# Side-chain changes in a nanobody against a Wohlfahrtiimonas tail fiber assembly protein

The target is a tail fiber assembly protein from Wohlfahrtiimonas.

Target sequence: MKTKHFKDKNNNLFGIIIHKENAETWESEIQEDWTEITIEEARDIANPPLTQEELDAQKEAENQAFLASETRRTNDAITVLDDAIEFELATNEEMVQHKELRKYRLMLSRVPNQETWLLNPVWPICPEFFKPKE

Starting nanobody (VHH), numbered sequentially along the chain: QVQLVESGGGLVQAGDSLRLSCAASGRNGRFSFMGWFRQAPGKERERVASINLFNGSADYADSVKGRFTISRDNAKRTLYLQMNTLKPEDTAVYYCAALWDEDDAYWGQGTQVTVSS

Structure prediction before any mutation:
Amino acid sequence: MKTKHFKDKNNNLFGIIIHKENAETWESEIQEDWTEITIEEARDIANPPLTQEELDAQKEAENQAFLASETRRTNDAITVLDDAIEFELATNEEMVQHKELRKYRLMLSRVPNQETWLLNPVWPICPEFFKPKE
Amino acid sequence: QVQLVESGGGLVQAGDSLRLSCAASGRNGRFSFMGWFRQAPGKERERVASINLFNGSADYADSVKGRFTISRDNAKRTLYLQMNTLKPEDTAVYYCAALWDEDDAYWGQGTQVTVSS
Repeated sequence: MKTKHFKDKNNNLFGIIIHKENAETWESEIQEDWTEITIEEARDIANPPLTQEELDAQKEAENQAFLASETRRTNDAITVLDDAIEFELATNEEMVQHKELRKYRLMLSRVPNQETWLLNPVWPICPEFFKPKE
Repeated sequence: QVQLVESGGGLVQAGDSLRLSCAASGRNGRFSFMGWFRQAPGKERERVASINLFNGSADYADSVKGRFTISRDNAKRTLYLQMNTLKPEDTAVYYCAALWDEDDAYWGQGTQVTVSS
């Protein structure tokens, strides 16, 4: 099965499927004002590139998702360390990490207050021990 | 990416009717065509019915013309195939597709239709 794509002078799109039943007749479906175009050109007309507004919206959504995810990850880690401290099981290293994570959490909570939020936030530096592997 | 999920297949007797559905989900651009294809054991996959997404026109294989009707509901993003007067020869796995060309298509997983005599 094969397809052909066309446009008219107004950039309206048209297509024809070529199959066994129309193999000898499909060309009669072509209208006089149609120009044959490639699949790539047809896709570009049908799915124009994202506008700057759409690109900005995508970036804003990504920033919101990152803030939510990073805040949750940080809260979960602090909760475990809270338990370790409460039951007097925390090591000296864990005490330092706990303080660093609480500072990180505070700075994350202030990101939405930046003038550049939502599109261009400045992220706090993630503590080295807390950076995701890979 | 678009996902296509077929439903409505089953085992029926000759002369019965079935309606297949194909739900589209996910983000996607426009396509030039959507359609139903089928593959019987030992046969090549064949076009059953297609709809031109630019003008809404439907096209049918000769073997199903007059018995099958393709339609779509744009609000629900769903393609339908109404299959009437089913024959044992209609037994196949039916696939939904959204495509620009045969080599540039998204396919569903397929739904089995079995027509006993």

All structures and effects described here are computed predictions, plausible but untested by experiment.

## The CDR loops and the target's N-terminus

The first mutant, Ser32→Asp + Phe54→His, is a poorer predicted binder than the starting nanobody, which is the initial reference. It adds a negative charge to CDR1 and makes a CDR2 ring more polar. Neither design docks reliably, so contacts cannot explain the loss or assign it to one change.

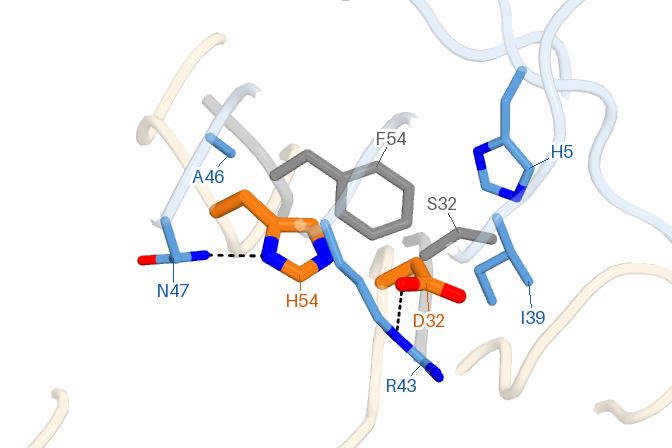
Ser32→Asp + Phe54→His, with old side chains in gray, new ones in orange and target His5, Ile39, Arg43, Ala46 and Asn47 in blue. Throughout, dashed lines are the polar contacts of just the one model drawn; the description keeps to bonds found in a majority of the models.

Asp59→Leu, in CDR2, is expected to reduce affinity. A carboxylate gives way to a hydrophobic side chain, but the binding mode is uncertain both before and after.

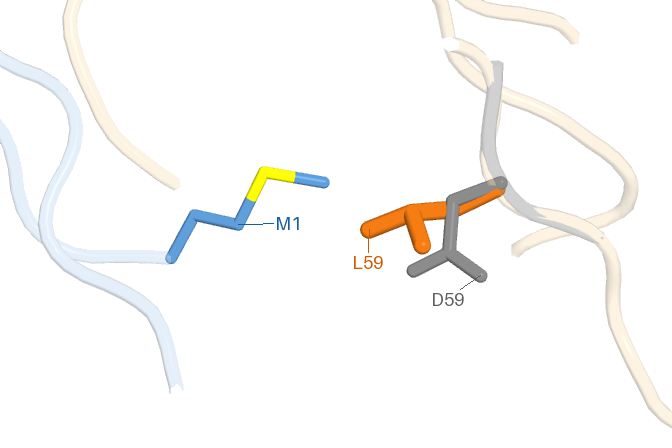
Asp59→Leu, shown with target Met1.

For Gly29→Pro + Leu99→Val, the predicted effect is negative. Proline restricts the CDR1 backbone and valine shortens a CDR3 side chain. Either could be responsible, and there is no dependable complex to inspect.

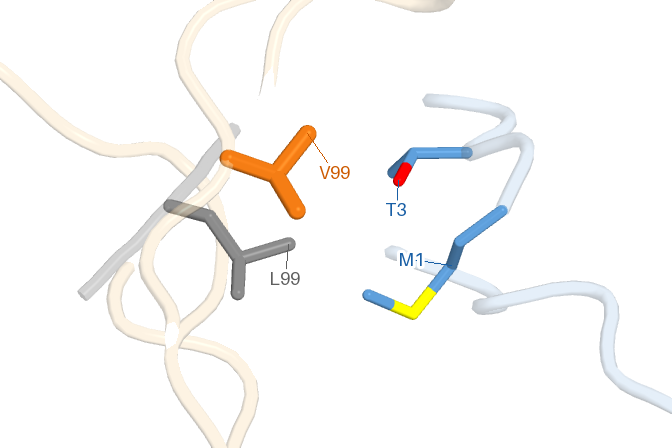
The Leu99→Val change of this pair, with target Met1 and Thr3.

Phe33→Trp is predicted to destabilize the complex. The CDR1 side chain stays aromatic and grows larger, but with the nanobody's placement still unresolved, the cause is unclear.

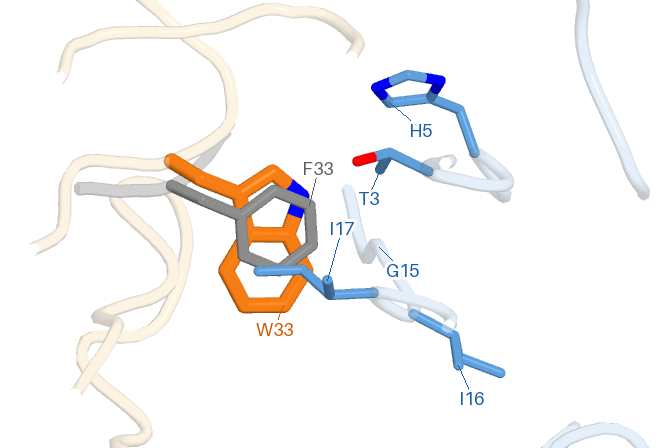
Phe33→Trp, with target Thr3, His5, Gly15, Ile16 and Ile17.

Glu102→Ile, in CDR3, is expected to enhance affinity. The nanobody now adopts a defined binding mode, with Ile102 against target Met1. A branched hydrocarbon probably suits the nonpolar methionine side chain better than a carboxylate does. This mutant becomes the reference.

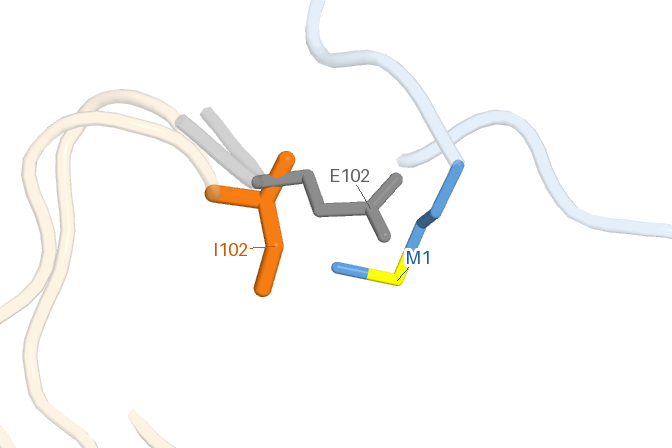
Glu102→Ile beside target Met1.

## The target's strands and neighboring helix

Phe54→Val gives a far poorer predicted binder. In the reference, this CDR2 ring lies against the target strand residues His5, Leu13, Phe14 and Gly15, whereas the mutant has no well-defined placement. Valine is probably too short to cover the same surface.

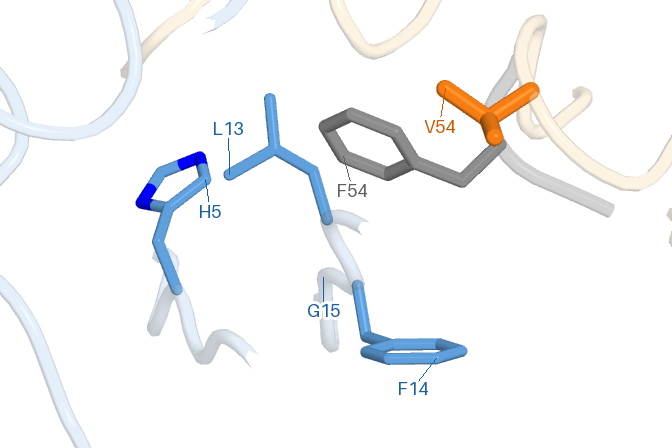
Phe54→Val overlaid on the reference complex, with target His5, Leu13, Phe14 and Gly15.

The predicted effect of Arg30→Tyr, in CDR1, is strongly negative. Arg30 rests on Ala46 of the target helix and makes a backbone hydrogen bond to target Asn47. With tyrosine the docking becomes uncertain, perhaps because a rigid ring fits the helix end less well than a flexible chain.

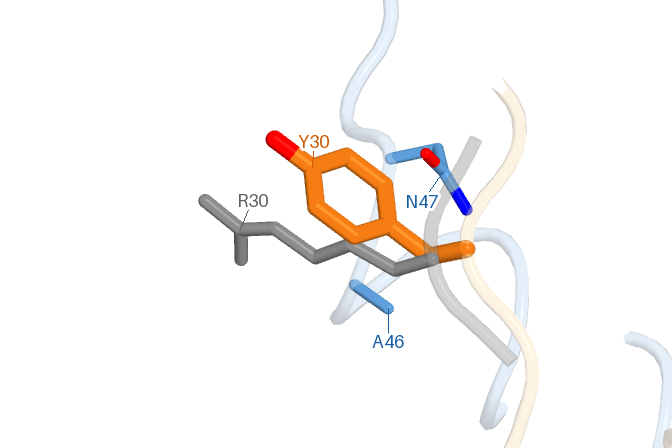
Arg30→Tyr, with target Ala46 and Asn47.

Trp100→Asp leaves predicted affinity about the same, and the reference is kept. In CDR3, Trp100 contacts target His5 and the helix residues Ile39, Ala42, Arg43 and Ala46, and makes a backbone hydrogen bond to target Thr3. Asp100 has no lasting partner, and the nanobody docks differently. The comparison is therefore between two binding modes and does not show that the indole is dispensable in the original one.

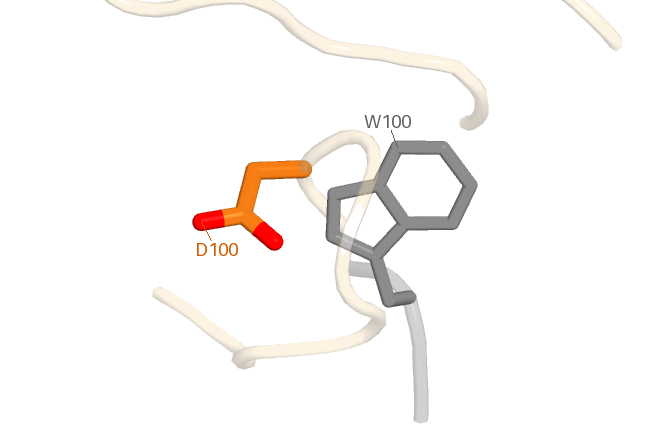
Trp100→Asp, with the reference overlaid on the mutant and no target residue close enough to draw.

Asn28→Thr + Leu53→Asp is expected to reduce affinity sharply. Neither Asn28 in CDR1 nor Leu53 in CDR2 consistently touches the target, yet the mutant loses its defined binding mode. Direct contacts do not explain this; an altered loop shape or the added charge might.

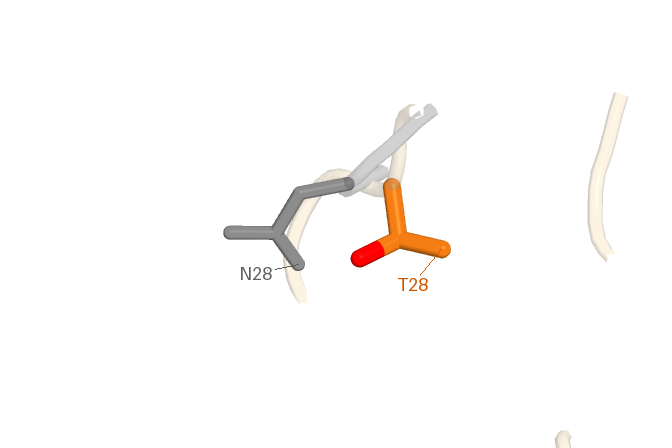
The Asn28→Thr change overlaid on the reference complex, with no target residue within drawing range.

With Arg30→His, the nanobody is a poorer predicted binder. His30 touches target Ala46 and Asn47, but the backbone hydrogen bond to Asn47 is gone. The penalty is milder than with tyrosine, consistent with a smaller ring disturbing this site less.

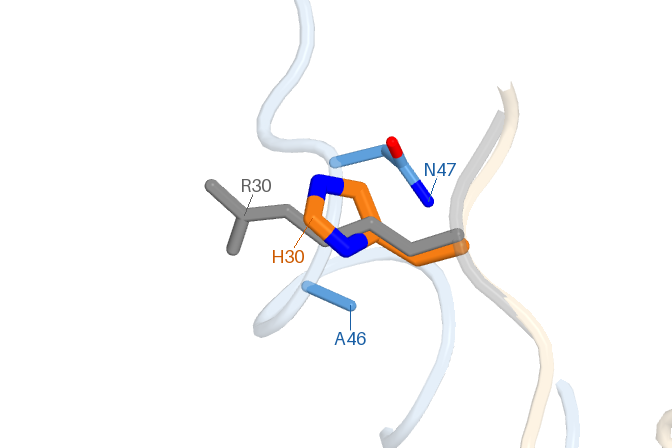
Arg30→His beside target Ala46 and Asn47.

Phe33→Arg is predicted to destabilize the complex greatly. The phenyl ring sits on a patch formed by target Thr3, Gly15, Ile16 and Ile17, and the arginine mutant cannot be placed reliably. Burying a charge on this largely nonpolar strand surface is likely to be costly.

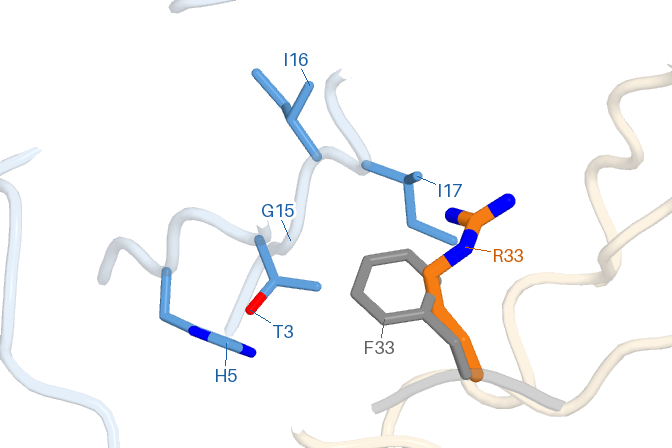
Phe33→Arg overlaid on the reference complex, with target Thr3, His5, Gly15, Ile16 and Ile17.

For Phe33→Leu + Trp100→Asp, the predicted effect is roughly neutral, and neither change is kept. The original rings engage the target's strands and helix, while neither replacement holds a persistent contact. As with Trp100→Asp alone, the nanobody docks differently, so the result does not establish that leucine can do the job of Phe33.

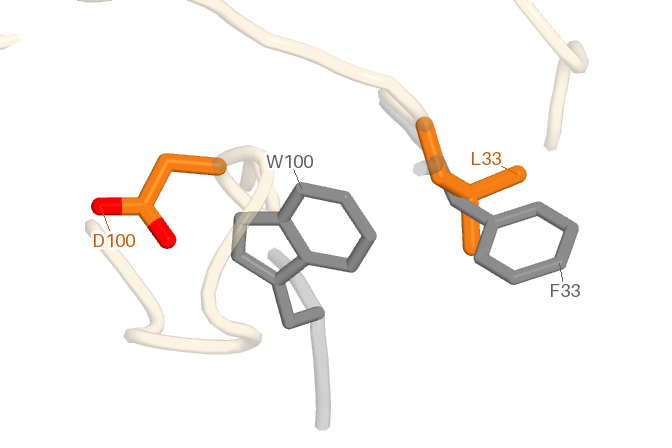
Phe33→Leu + Trp100→Asp, with the reference overlaid on the mutant and no target residue near enough to show.

Arg30→Thr + Asn52→Phe yields a better predicted binder and becomes the reference. In CDR2, Asn52 donates a hydrogen bond to the backbone of target Gly15, whereas Phe52 spreads over target His5, Leu13, Phe14 and Gly15. Thr30 gives up the arginine's contacts and only grazes target Ile39 and Arg43.

The nanobody also shifts. Its Ser32 meets target His5 and Ile39, and its Glu44 forms a salt bridge with target Lys20, while its Arg47 leaves target Met1 and its Phe54 leaves target Phe14 and Gly15. The new ring plausibly improves coverage of the strands, but neither change is tested alone, so the gain belongs to the pair.

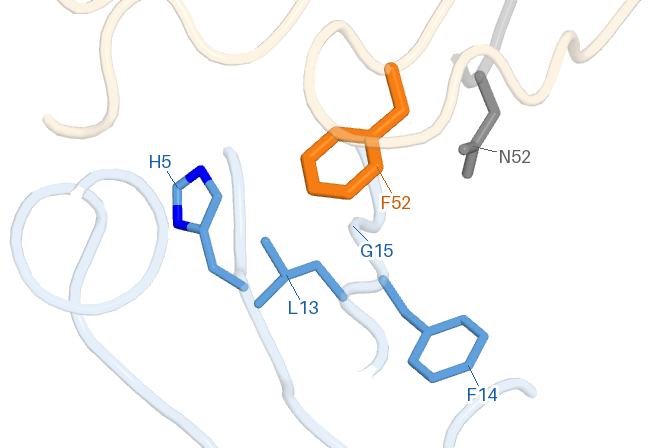
The Asn52→Phe change of this pair, with target His5, Leu13, Phe14 and Gly15.

## CDR3 at target Lys2, Thr3 and Ile17

Asp103→Arg is expected to reduce affinity greatly. Asp103 lies against target Lys2, and the mutant no longer settles into a clear binding mode. The charge reversal would put two positive side chains together, so repulsion is a reasonable explanation.

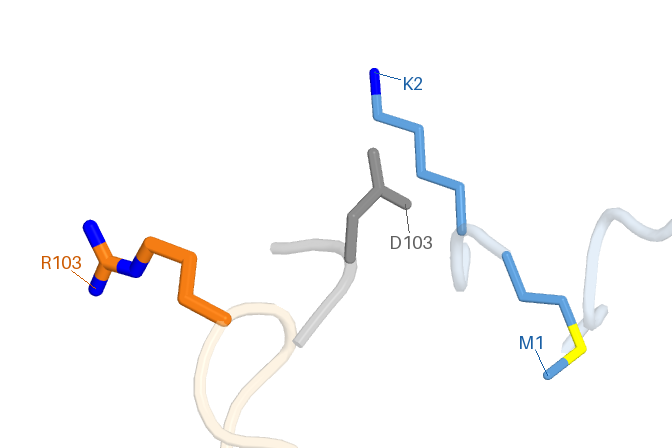
Asp103→Arg overlaid on the reference complex, with target Met1 and Lys2.

Leu99→Phe is predicted to stabilize the complex substantially and is carried forward into the reference. Leu99 touches target Met1, Thr3 and Ile17, while Phe99 keeps only Thr3 and Ile17. Elsewhere, nanobody Thr30 gains a hydrogen bond to target Asn47, Asp59 gains one to target His19, and Arg47 returns to target Met1. Nanobody Ser32 loses its packing against target His5 and Ile39, and the Glu44 salt bridge to target Lys20 breaks. The broad ring may seat the whole nanobody more favorably, with benefits beyond its own contacts.

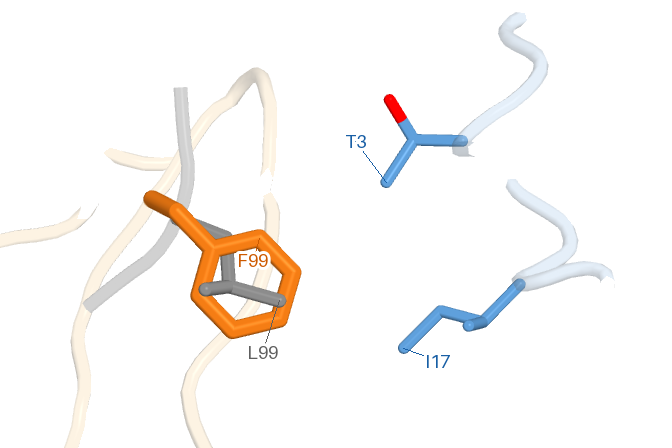
Leu99→Phe, with the earlier design overlaid on the mutant and target Thr3 and Ile17 drawn.

## CDR1 and CDR2 around target His5 and Gly15

Phe52→Leu makes a much poorer predicted binder. In the reference, Phe52 covers target Leu13, Phe14 and Gly15; with leucine, the nanobody's position is ill defined. Hydrophobicity alone seems insufficient. Glycine leaves the strand backbone exposed, and a flat ring may lie on it better than either leucine or the original asparagine.

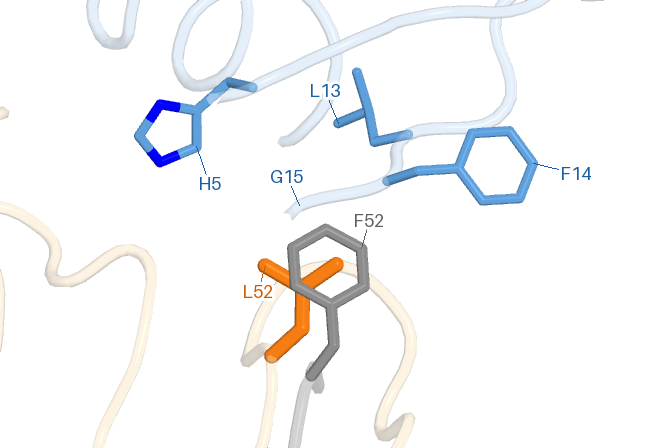
Phe52→Leu, with target His5, Leu13, Phe14 and Gly15.

Made on its own, Ser32→Asp has a negative predicted effect. Both serine and aspartate form a hydrogen bond with target His5, but target Asn47 trades its bond to nanobody Thr30 for a backbone hydrogen bond with nanobody Gly29. This small CDR1 rearrangement, or the cost of partly burying a carboxylate, may account for the loss.

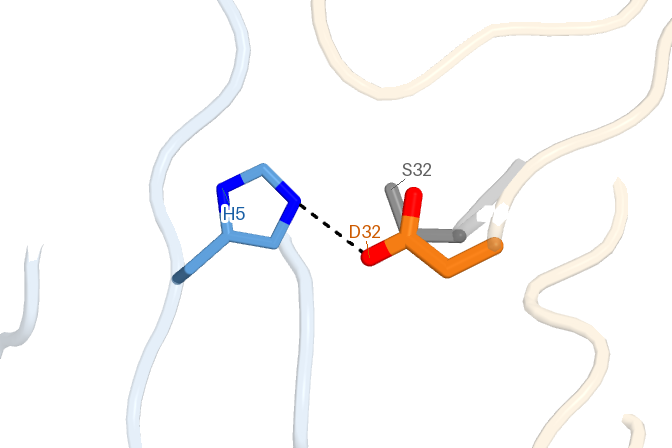
Ser32→Asp beside target His5.

## The interface as a whole

The best design carries Arg30→Thr + Asn52→Phe + Leu99→Phe + Glu102→Ile. It is a far better predicted binder than the starting nanobody, and its interface is modelled with confidence.

Final sequence: QVQLVESGGGLVQAGDSLRLSCAASGRNGTFSFMGWFRQAPGKERERVASIFLFNGSADYADSVKGRFTISRDNAKRTLYLQMNTLKPEDTAVYYCAAFWDIDDAYWGQGTQVTVSS

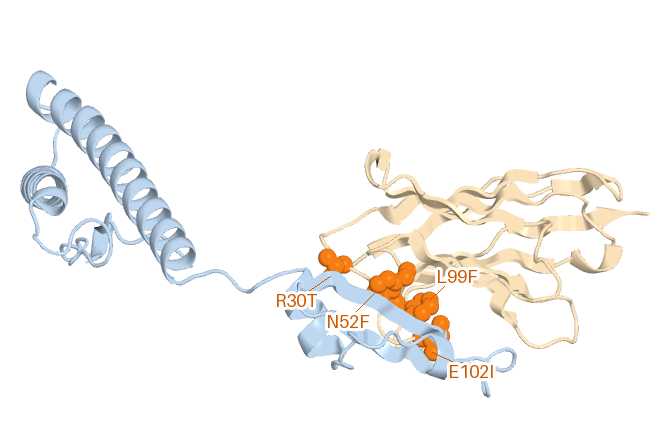
The final complex, with the target in pale blue, the nanobody in pale orange and side chains that differ from the start as orange spheres.

The predictions favor aromatic coverage of the target's strands. Nanobody Phe33 and Phe99 share the surface around target Thr3 and Ile17, Phe52 covers target Leu13 to Gly15, and Phe54 spans target Leu13 and Ala46. Trp100 reaches from target His5 to the helix, although its necessity is unproven because mutants lacking it fare similarly in a different binding mode. At target Met1, a hydrophobic residue such as Ile102 is preferred to glutamate, and the nanobody's framework residues Phe37 and Arg47 join that contact.

Polar partners complete the modelled interface. Nanobody Thr30 forms a hydrogen bond with target Asn47, Ser32 with target His5, and Asp59 and Arg47 with target His19. Arg47 also forms a salt bridge with target Glu21.

In this binding mode, the predictions argue against smaller aliphatic residues at nanobody positions 52 and 54, arginine at 33 or 103, aspartate at 32 and rings at 30. They favor phenylalanines over the strands, a nonpolar side chain beside target Met1, and small, neutral hydrogen-bonding residues at nanobody positions 30 and 32.